# Nanobody design against a bacterial EVE domain protein

The target was a bacterial EVE domain-containing protein, represented here by a sequence that may be just one domain of it. The binding site combined a helical stretch, including a phenylalanine, a glycine and a threonine, with neighbouring loops rich in charged side chains. The binder was a nanobody (VHH) of 122 residues. All structures and binding effects described here were computed, and none was measured.

Target sequence: MAFWLVKTEPHVFAIQDFLRMPDRVSGWDGVRNYQARNNLRAMSLGDEVFLYHSNVKERGIVGLATVVREAYPDETALDPGSASFDPRSDRANPRWYQVDLQLVEIFPRVLELGFLKTVPELASMVLLSKAGQRLSVQPVTGEEFRIIRGLG

Starting nanobody: QVQLVESGGGSVQAGGSLRLSCAASGSIFGMNAMGWYRQAPGKQRELVAAISLSGYPIYADFVKGRFTISRDNAKNTVYLQMNSLKPEDTAVYYCKAIIDVDDPLYELEDYWGQGTQVTVSS

Predicted structure:
């Protein structure tokens, strides 16, 4: 079992939006960074994924989802009407992939980015690094996962 | 620029109490988490307690209920009430503040105080 973190801007898609979806499942589409795409392709069924709300005042980890469908081509890349359209993509050689995530839990409080920076055992977490600031899909170690679950 | 001013350190006998304060001042765009760390001679700096913006605290295992962290957001100040002090609590205590510094909203910077000495005699 591997562990991951995905970032979303809540005005685009908030963790609460899962509650309005069939079986609380959402496709995680629109990823357009190659490293983030490669991380999506590394996900397996049952992997656990933190959701992180970005680009808001109270930014941080807000809950947990699980992978219910492994990576498959992101059709929004092929749709000229989509905000995520990529004219360089084609169906025979897809550039972009998505997974399906199912909501597991909404945390009772936001585990704020600043608060996570105070926890010494998390100091090496990708989320807290400069590289992780701009990476919307990133790995989490098993130890980091356990520590964060204990904070929730 | 931001300055952290620590106070409340000093010498006490074992079993005594001290209250540390750390006030943040200067051009503060937005306060986030705050905390207390300590460093004894020859040892690495270690977390004592931290408190989130919303007031949620965490404590190192060695605290065992003896210390209480709190904050006053109106004064940009964090406190550490230290009770039942032991000689092994002797260290320099440092305040740390995590501060929002500009756009984009996810950039945070760490600021450290100069430290305040706490000495607990047997």
């Amino acid at each position: 079992m591997a562990f991951w973190l995905v970032k979303t801007e809540p005005h685009v898609f908030a963790i609460q939006d899962f509650l309005r979806m069939p079986d609380r499942v959402s496709g995680w589409d629109g990823v357009r960074n190659y490293q983030a795409r490669n991380n999506l392709r590394a996900m397996s069924l049952g992997d656990e994924v933190f959701l992180y709300h970005s680009n808001v005042k109270e930014r941080g980890i807000v809950g947990l989802a699980t992978v219910v469908r492994e990576a498959y081509p992101d059709e929004t890349a092929l749709d000229p009407g989509s905000a995520s359209f990529d004219p360089r993509s084609d169906r025979a050689n897809p550039r972009w992939y998505q997974v399906d995530l199912q909501l597991v839990e909404i945390f009772p409080r936001v585990l704020e980015l600043g608060f996570l920076k105070t926890v010494p055992e998390l100091a090496s977490m990708v989320l807290l690094s400069k590289a992780g600031q701009r990476l919307s899909v990133q790995p989490v170690t098993g130890e980091e996962f356990r520590i964060i679950r204990g904070l929730g | 620029q931001v300055q952290l001013v620590e106070s409340g350190g000093g010498s006490v006998q074992a079993g005594g109490s001290l209250r540390l304060s750390c006030a943040a001042s200067g051009s503060i765009f937005g306060m986030n988490a705050m905390g207390w760390y300590r460093q004894a001679p020859g040892k690495q700096r270690e977390l004592v307690a931290a408190i989130s913006l919303s007031g949620y605290p965490i404590y190192a295992d060695f605290v065992k209920g003896r210390f209480t962290i709190s904050r006053d957001n109106a004064k940009n100040t964090v406190y550490l009430q230290m009770n039942s002090l032991k000689p092994e609590d002797t260290a320099v205590y440092y305040c740390k503040a995590i501060i929002d510094v500009d756009d984009p909203l996810y950039e945070l910077e760490d600021y450290w105080g100069q430290g305040t000495q706490v000495t607990v005699s047997s």

Residues are numbered sequentially along each chain, without an antibody numbering scheme. In the starting model, the nanobody's CDR2 lay against target F115 and E112, its framework met target T118 and P120, and its CDR3 reached target K117 and the loop around R59. Every substitution below was in the nanobody, and each variant was built on, and compared with, the best design so far.

## CDR2 and the target helix

S52->A/I58->L, both in CDR2, was predicted to be strongly beneficial. Both positions kept their contact with target F115, and the leucine also reached target L151. Nearby, binder A33 settled against target G114, and binder S54 formed hydrogen bonds to target E112. Dropping a hydroxyl and moving a side-chain branch may have improved the fit around the phenyl ring, although the two effects could not be separated. This variant became the best design so far.

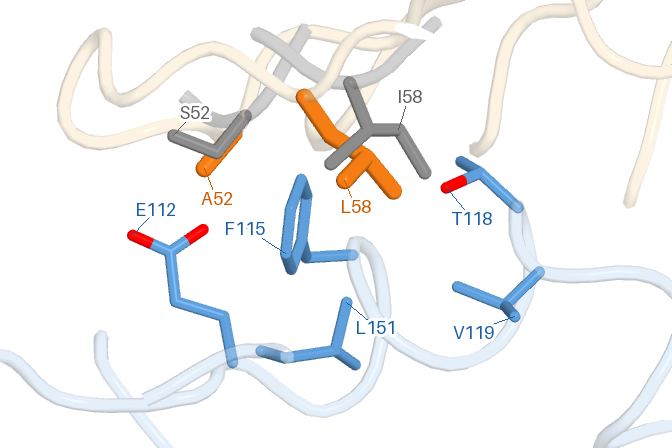
I58->L and S52->A beside target E112, F115, T118, V119 and L151, with old side chains in gray, new ones in orange and target residues in blue. Here and below, any dashes link polar atoms that lie close in one sampled model; the text counts only contacts that most of the models share.

N32->D/A52->S/L53->E, spanning CDR1 and CDR2, was predicted to be deleterious and was not kept. Both new carboxylates lay near target E112. Position 53 retained its backbone hydrogen bond to that glutamate, but binder S54 lost its own. Charge repulsion may have contributed, as may the return of serine beside target F115.

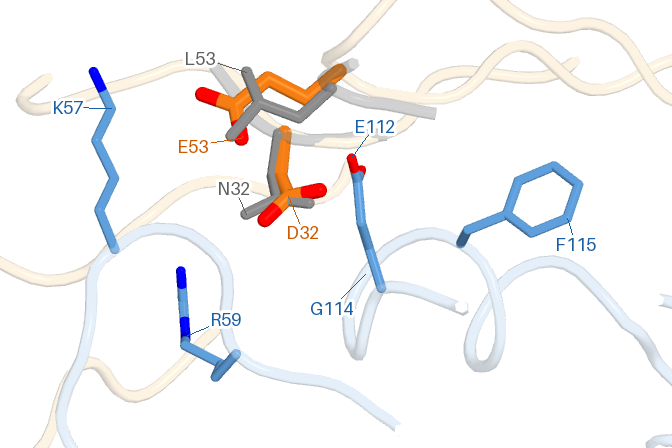
N32->D and L53->E with target K57, R59, E112, G114 and F115.

## CDR3 and the basic residues

P104->R in CDR3 was predicted to be beneficial, and it was carried forward. The proline had made no consistent contact, and the arginine lay near target R134, a pairing of like charges that did not explain the gain. Binder L105, however, recovered a backbone hydrogen bond to target R59 seen in the starting model. Removing the proline may have freed the loop to take a better path.

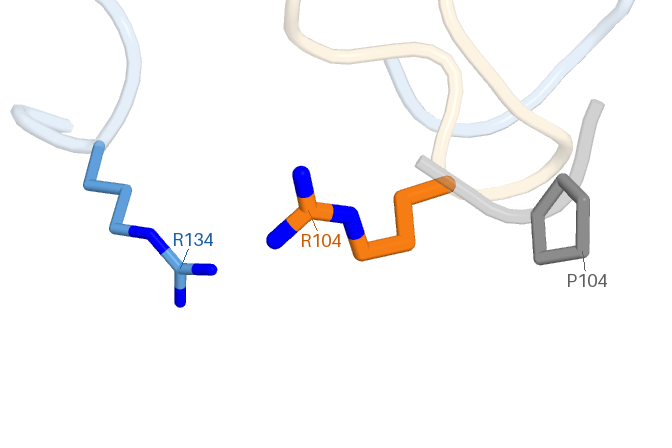
P104->R near target R134.

The combination S54->R/I98->V/L105->S, in CDR2 and CDR3, was predicted to be deleterious. R54 traded the serine's hydrogen bonds to target E112 for a salt bridge with target E58. The shorter V98 still touched target K117 but no longer G114, while S105 gave up the leucine's contacts with target V56, K57 and R59. Binder Y56 and Y106 found new contacts, which apparently did not offset these losses. The variant was set aside.

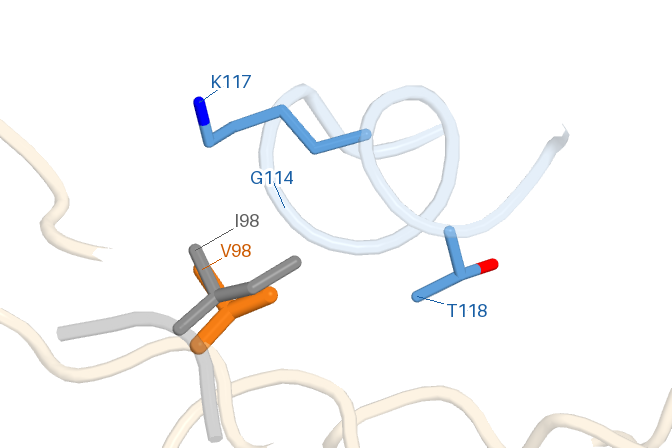
I98->V with target G114, K117 and T118.

L53->M/L108->I, again in CDR2 and CDR3, was predicted to be deleterious and was dropped. M53 kept the backbone hydrogen bond to target E112 and added side-chain contact with it. I108 lay against target L113 and K117, as the leucine had, and binder E107 gained a salt bridge to target R134. These contacts gave no clear reason for the decline.

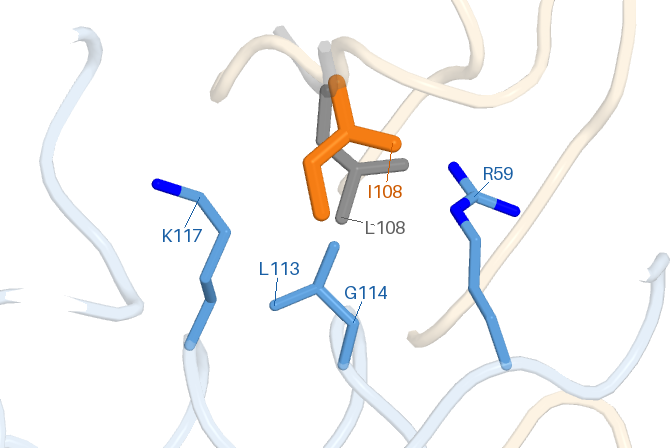
L108->I with target R59, L113, G114 and K117.

## CDR1 and the CDR3 tip

M31->L/M34->A/L105->F was predicted to be beneficial. In CDR1, position 31 had no lasting target contact before or after, and A34 only grazed target T118. In CDR3, F105 preserved the backbone hydrogen bond to target R59 and rested on K57, a narrower footprint than the leucine's. Binder L108 gained contact with target R59. An aromatic ring can sit well along a lysine chain, but the CDR1 changes could equally have helped by adjusting the nanobody's own shape. All three substitutions were carried forward.

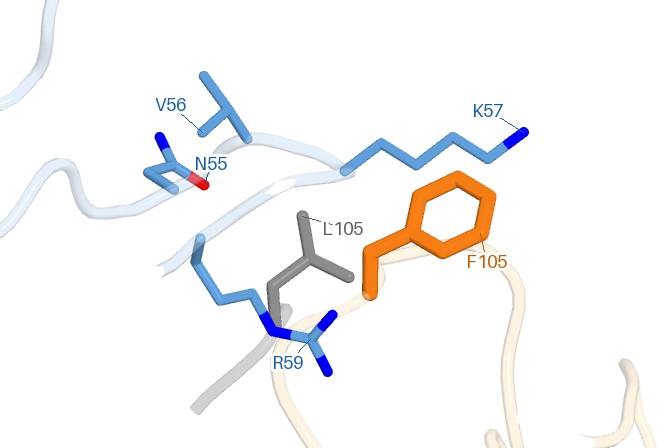
L105->F with target N55, V56, K57 and R59.

For A34->Y/F105->D, the predicted effect was deleterious. Y34 made no more contact with target T118 than the alanine had. D105 left target K57 and R59 and only brushed Q133, so the acid found no partner in that basic loop. Binder Y106 picked up contacts with target N55 and R59, while binder L108 lost R59. Either the rearranged CDR3 or the added bulk in CDR1 could have been responsible, and neither substitution was kept.

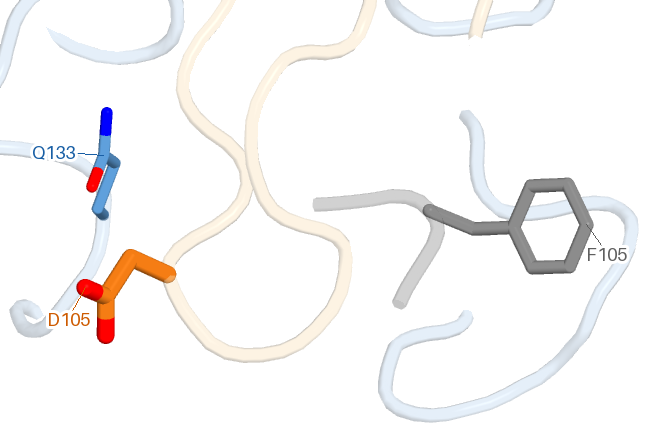
F105->D near target Q133, with the old binder superimposed on the new pose.

A34->Q on its own was predicted to be strongly deleterious and was rejected. The glutamine made no stable target contact. Binder N32 engaged target G114, but binder L53 and S54 lost all their hydrogen bonds to target E112. Position 34 usually points into a nanobody's core, so a long polar side chain there may have disturbed the support for the neighbouring loops.

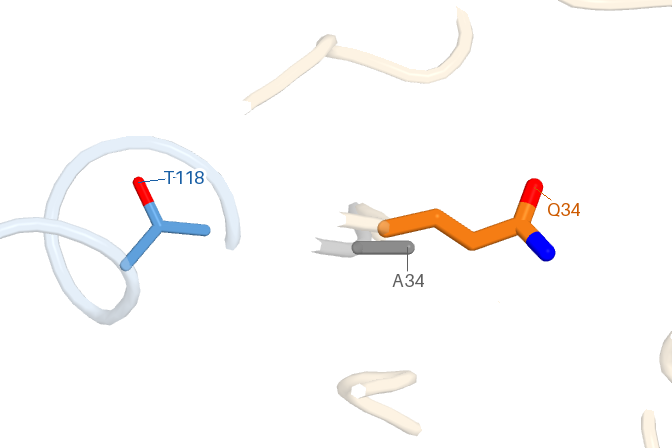
A34->Q near target T118.

## Around target F115 and T118

Y56->F in CDR2 was predicted to be neutral. The phenylalanine lay against target R109 and F115 just as the tyrosine had, suggesting that the hydroxyl added little. The best design so far retained Y56.

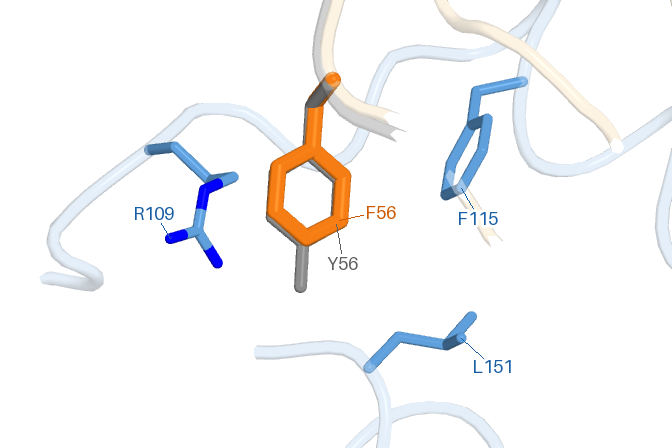
Y56->F with target R109, F115 and L151.

Y56->A/L58->F/I98->T, across CDR2 and CDR3, was predicted to be strongly deleterious. A56 lost target F115 and scarcely reached R109, while F58 kept F115 but lost target L151. T98 touched target G114 and K117, placing a polar group where isoleucine had been. New contacts from binder L53 and E107 did not rescue the variant, and it was discarded. Removing the ring at 56 was a plausible cause, though the other two substitutions may have shared the blame.

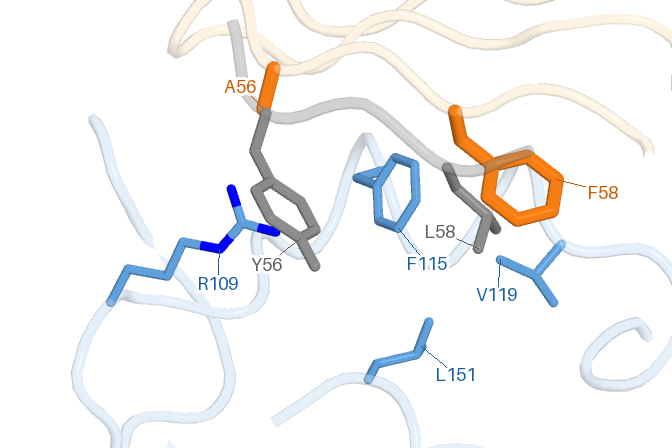
L58->F and Y56->A with target R109, F115, V119 and L151.

A50->I, at the start of CDR2, was also predicted to be strongly deleterious. The alanine had sat against target T118, and the isoleucine touched both T118 and F115. Binder A33 and I98 gained contacts with the helix too. More contact therefore did not mean a better fit: the branched side chain probably crowded a spot suited to a methyl group. A50 stayed.

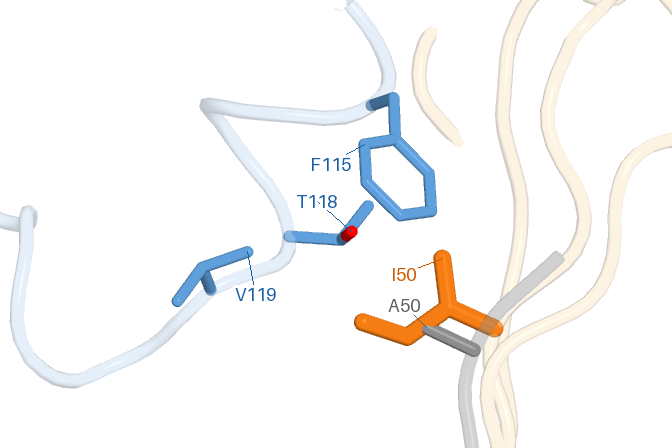
A50->I with target F115, T118 and V119.

Together, Y56->F/F105->R was predicted to be neutral and was not adopted. F56 again matched the tyrosine's contacts. R105 made no persistent contact, and binder D100 lost its salt bridge to target R59, while binder A33, I98 and Y106 gained contacts with target F115, G114 and V56, respectively. Since Y56->F had been neutral alone, the ring at 105 appeared replaceable, perhaps because other contacts could compensate.

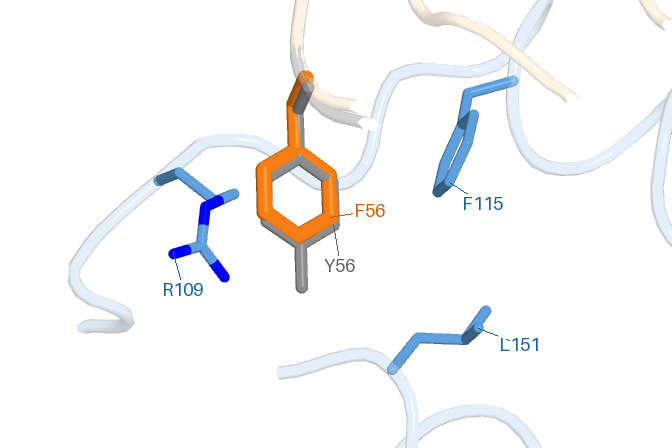
Y56->F alongside target R109, F115 and L151.

L53->D/L58->M/Y106->D was predicted to be neutral as well, leaving the best design so far unchanged. In CDR2, D53 kept the backbone hydrogen bond to target E112 and formed a salt bridge with target K57, which may have balanced its closeness to the glutamate. M58 held target F115 but not L151. In CDR3, D106 made a backbone hydrogen bond to target Q133, where the tyrosine had only skimmed R59. An acid at 53 and the loss of the L151 contact were thus both tolerable in this combination.

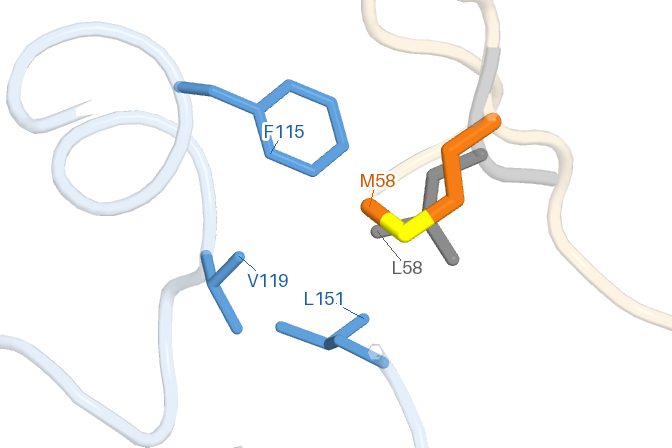
L58->M with target F115, V119 and L151.

## Around target K117 and G114

The pair Y56->M/L108->Y was predicted to be strongly deleterious and was not retained. M56 still touched target R109 and F115. Y108 kept target L113 and K117, lost R59, and extended to Q133 and a hydrogen bond with the backbone of target L128. The contacts alone did not account for so large a drop. A flexible methionine may have been a poor substitute for a flat ring, or the tyrosine may have been too bulky for the leucine's place.

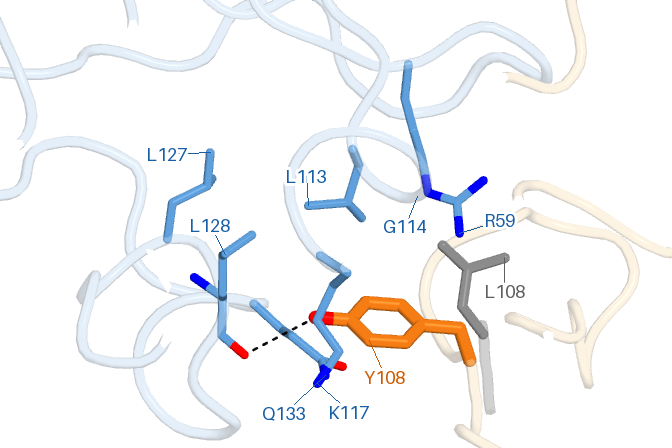
L108->Y with target R59, L113, G114, K117, L127, L128 and Q133.

I98->E in CDR3 was predicted to be strongly deleterious. The isoleucine had rested on target K117, and the glutamate formed salt bridges with both K117 and R59. Elsewhere, however, binder Y37 lost its hydrogen bond to the backbone of target T118, binder L47 moved from target P120 to T118, and binder L58 lost target L151. The charge pairs apparently came at the price of a shifted interface, and possibly of stripping water from a carboxylate. I98 was retained.

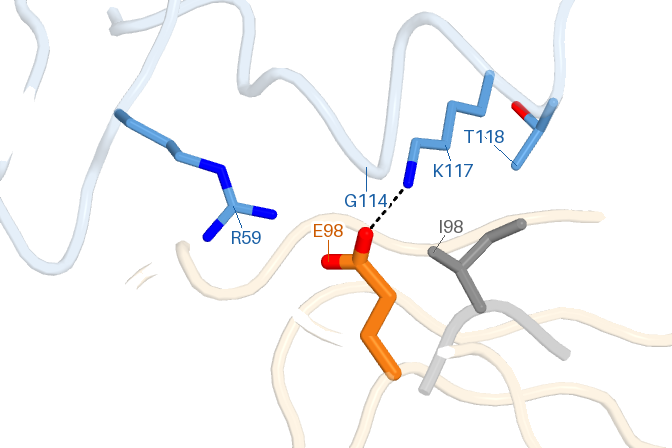
I98->E with target R59, G114, K117 and T118.

The CDR1 substitution A33->V was predicted to be strongly deleterious and was discarded. The alanine had fitted against target G114, but the valine variant gave no reliable binding pose, so its contacts could not be interpreted. Because glycine lets a partner approach the helix backbone closely, two extra methyl groups may have been more than the space allowed.

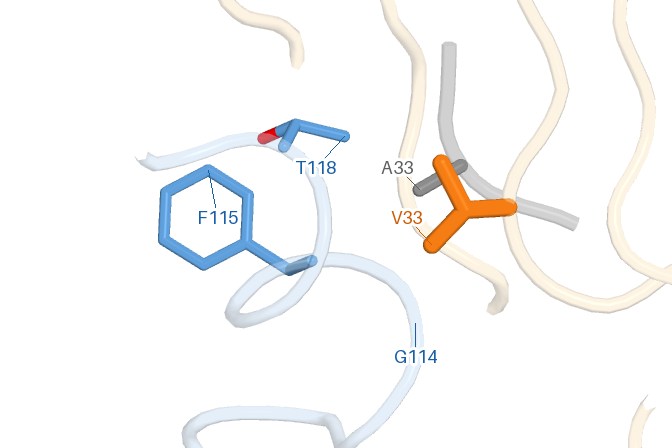
A33->V with target G114, F115 and T118.

## The loops at target R59 and E112

N32->E/D100->W/L108->Y, in CDR1 and CDR3, was predicted to be strongly deleterious. Where the asparagine had made only glancing contacts, E32 formed a salt bridge with target R59 and a hydrogen bond to the backbone of target G114. W100 gave up the aspartate's salt bridge to R59 and lay on target K57, while Y108 kept the leucine's partners. Binder S54 lost one hydrogen bond to target E112. This was another large decline involving Y108, which cast suspicion on it without isolating it. None of the three was kept.

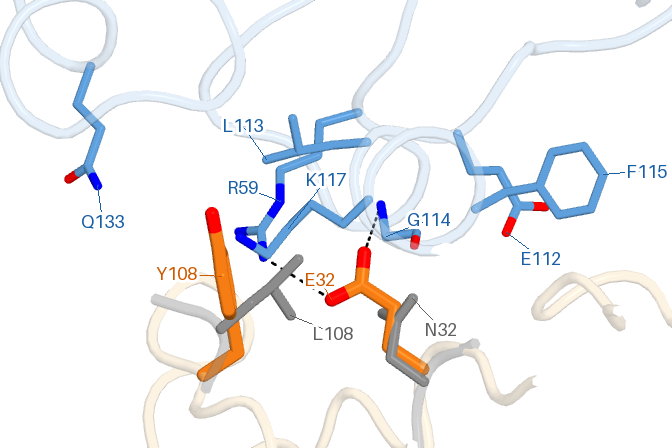
L108->Y and N32->E with target R59, E112, L113, G114, F115, K117 and Q133.

L53->Y in CDR2 was predicted to be neutral, and the leucine stayed. Both residues bonded to target E112 through the binder's backbone, an interaction that needs no particular side chain.

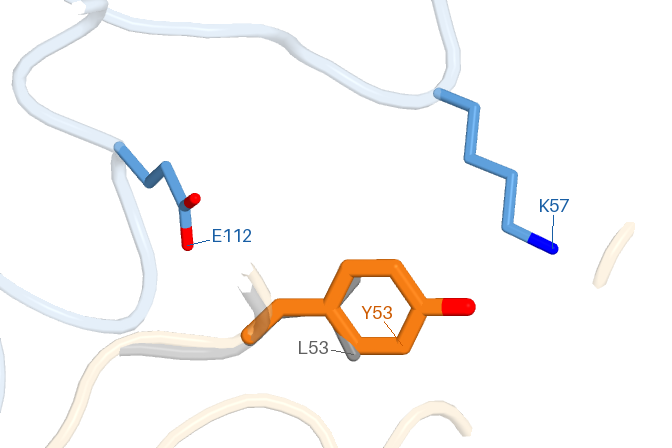
L53->Y with target K57 and E112.

## The resulting interface

The best design overall carried M31->L/M34->A/S52->A/I58->L/P104->R/L105->F. It was predicted to be a large improvement on the starting nanobody, and its interface was modelled with confidence.

Final nanobody: QVQLVESGGGSVQAGGSLRLSCAASGSIFGLNAAGWYRQAPGKQRELVAAIALSGYPLYADFVKGRFTISRDNAKNTVYLQMNSLKPEDTAVYYCKAIIDVDDRFYELEDYWGQGTQVTVSS

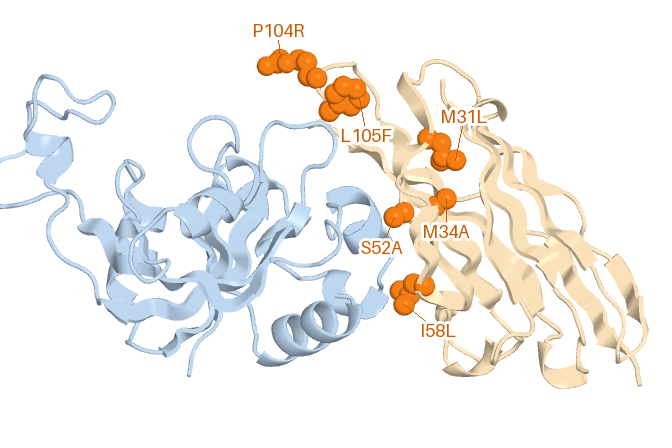
The whole final complex, with the target in pale blue, the binder in pale orange and side chains that differ from the start as orange spheres.

The predictions favored a close, largely nonpolar fit along the target helix. Binder positions 33 and 50 called for alanine, facing target G114 and T118. Around target F115, the favored arrangement was A52 and L58, introduced together, with an aromatic ring at 56, either tyrosine or phenylalanine. Against target K117, isoleucine at 98 and leucine at 108 did best, although only position 98 was tested alone.

Polar contacts framed this patch. Binder S54 and the backbone of 53 held target E112, while binder Y37 and K96 bonded to the backbone of target T118 and K117. Binder D100 and the backbone of 105 engaged target R59. The side chains at 53 and 105 allowed some variety, and arginine was preferred to proline at 104.

The predictions argued most clearly against larger, branched residues at 33 or 50, glutamine at 34 and glutamate at 98. Evidence from combined substitutions also discouraged tyrosine at 108 and removal of the ring at 56. Despite the site's many charged residues, the models favored preserving the snug fit on the helix over adding salt bridges.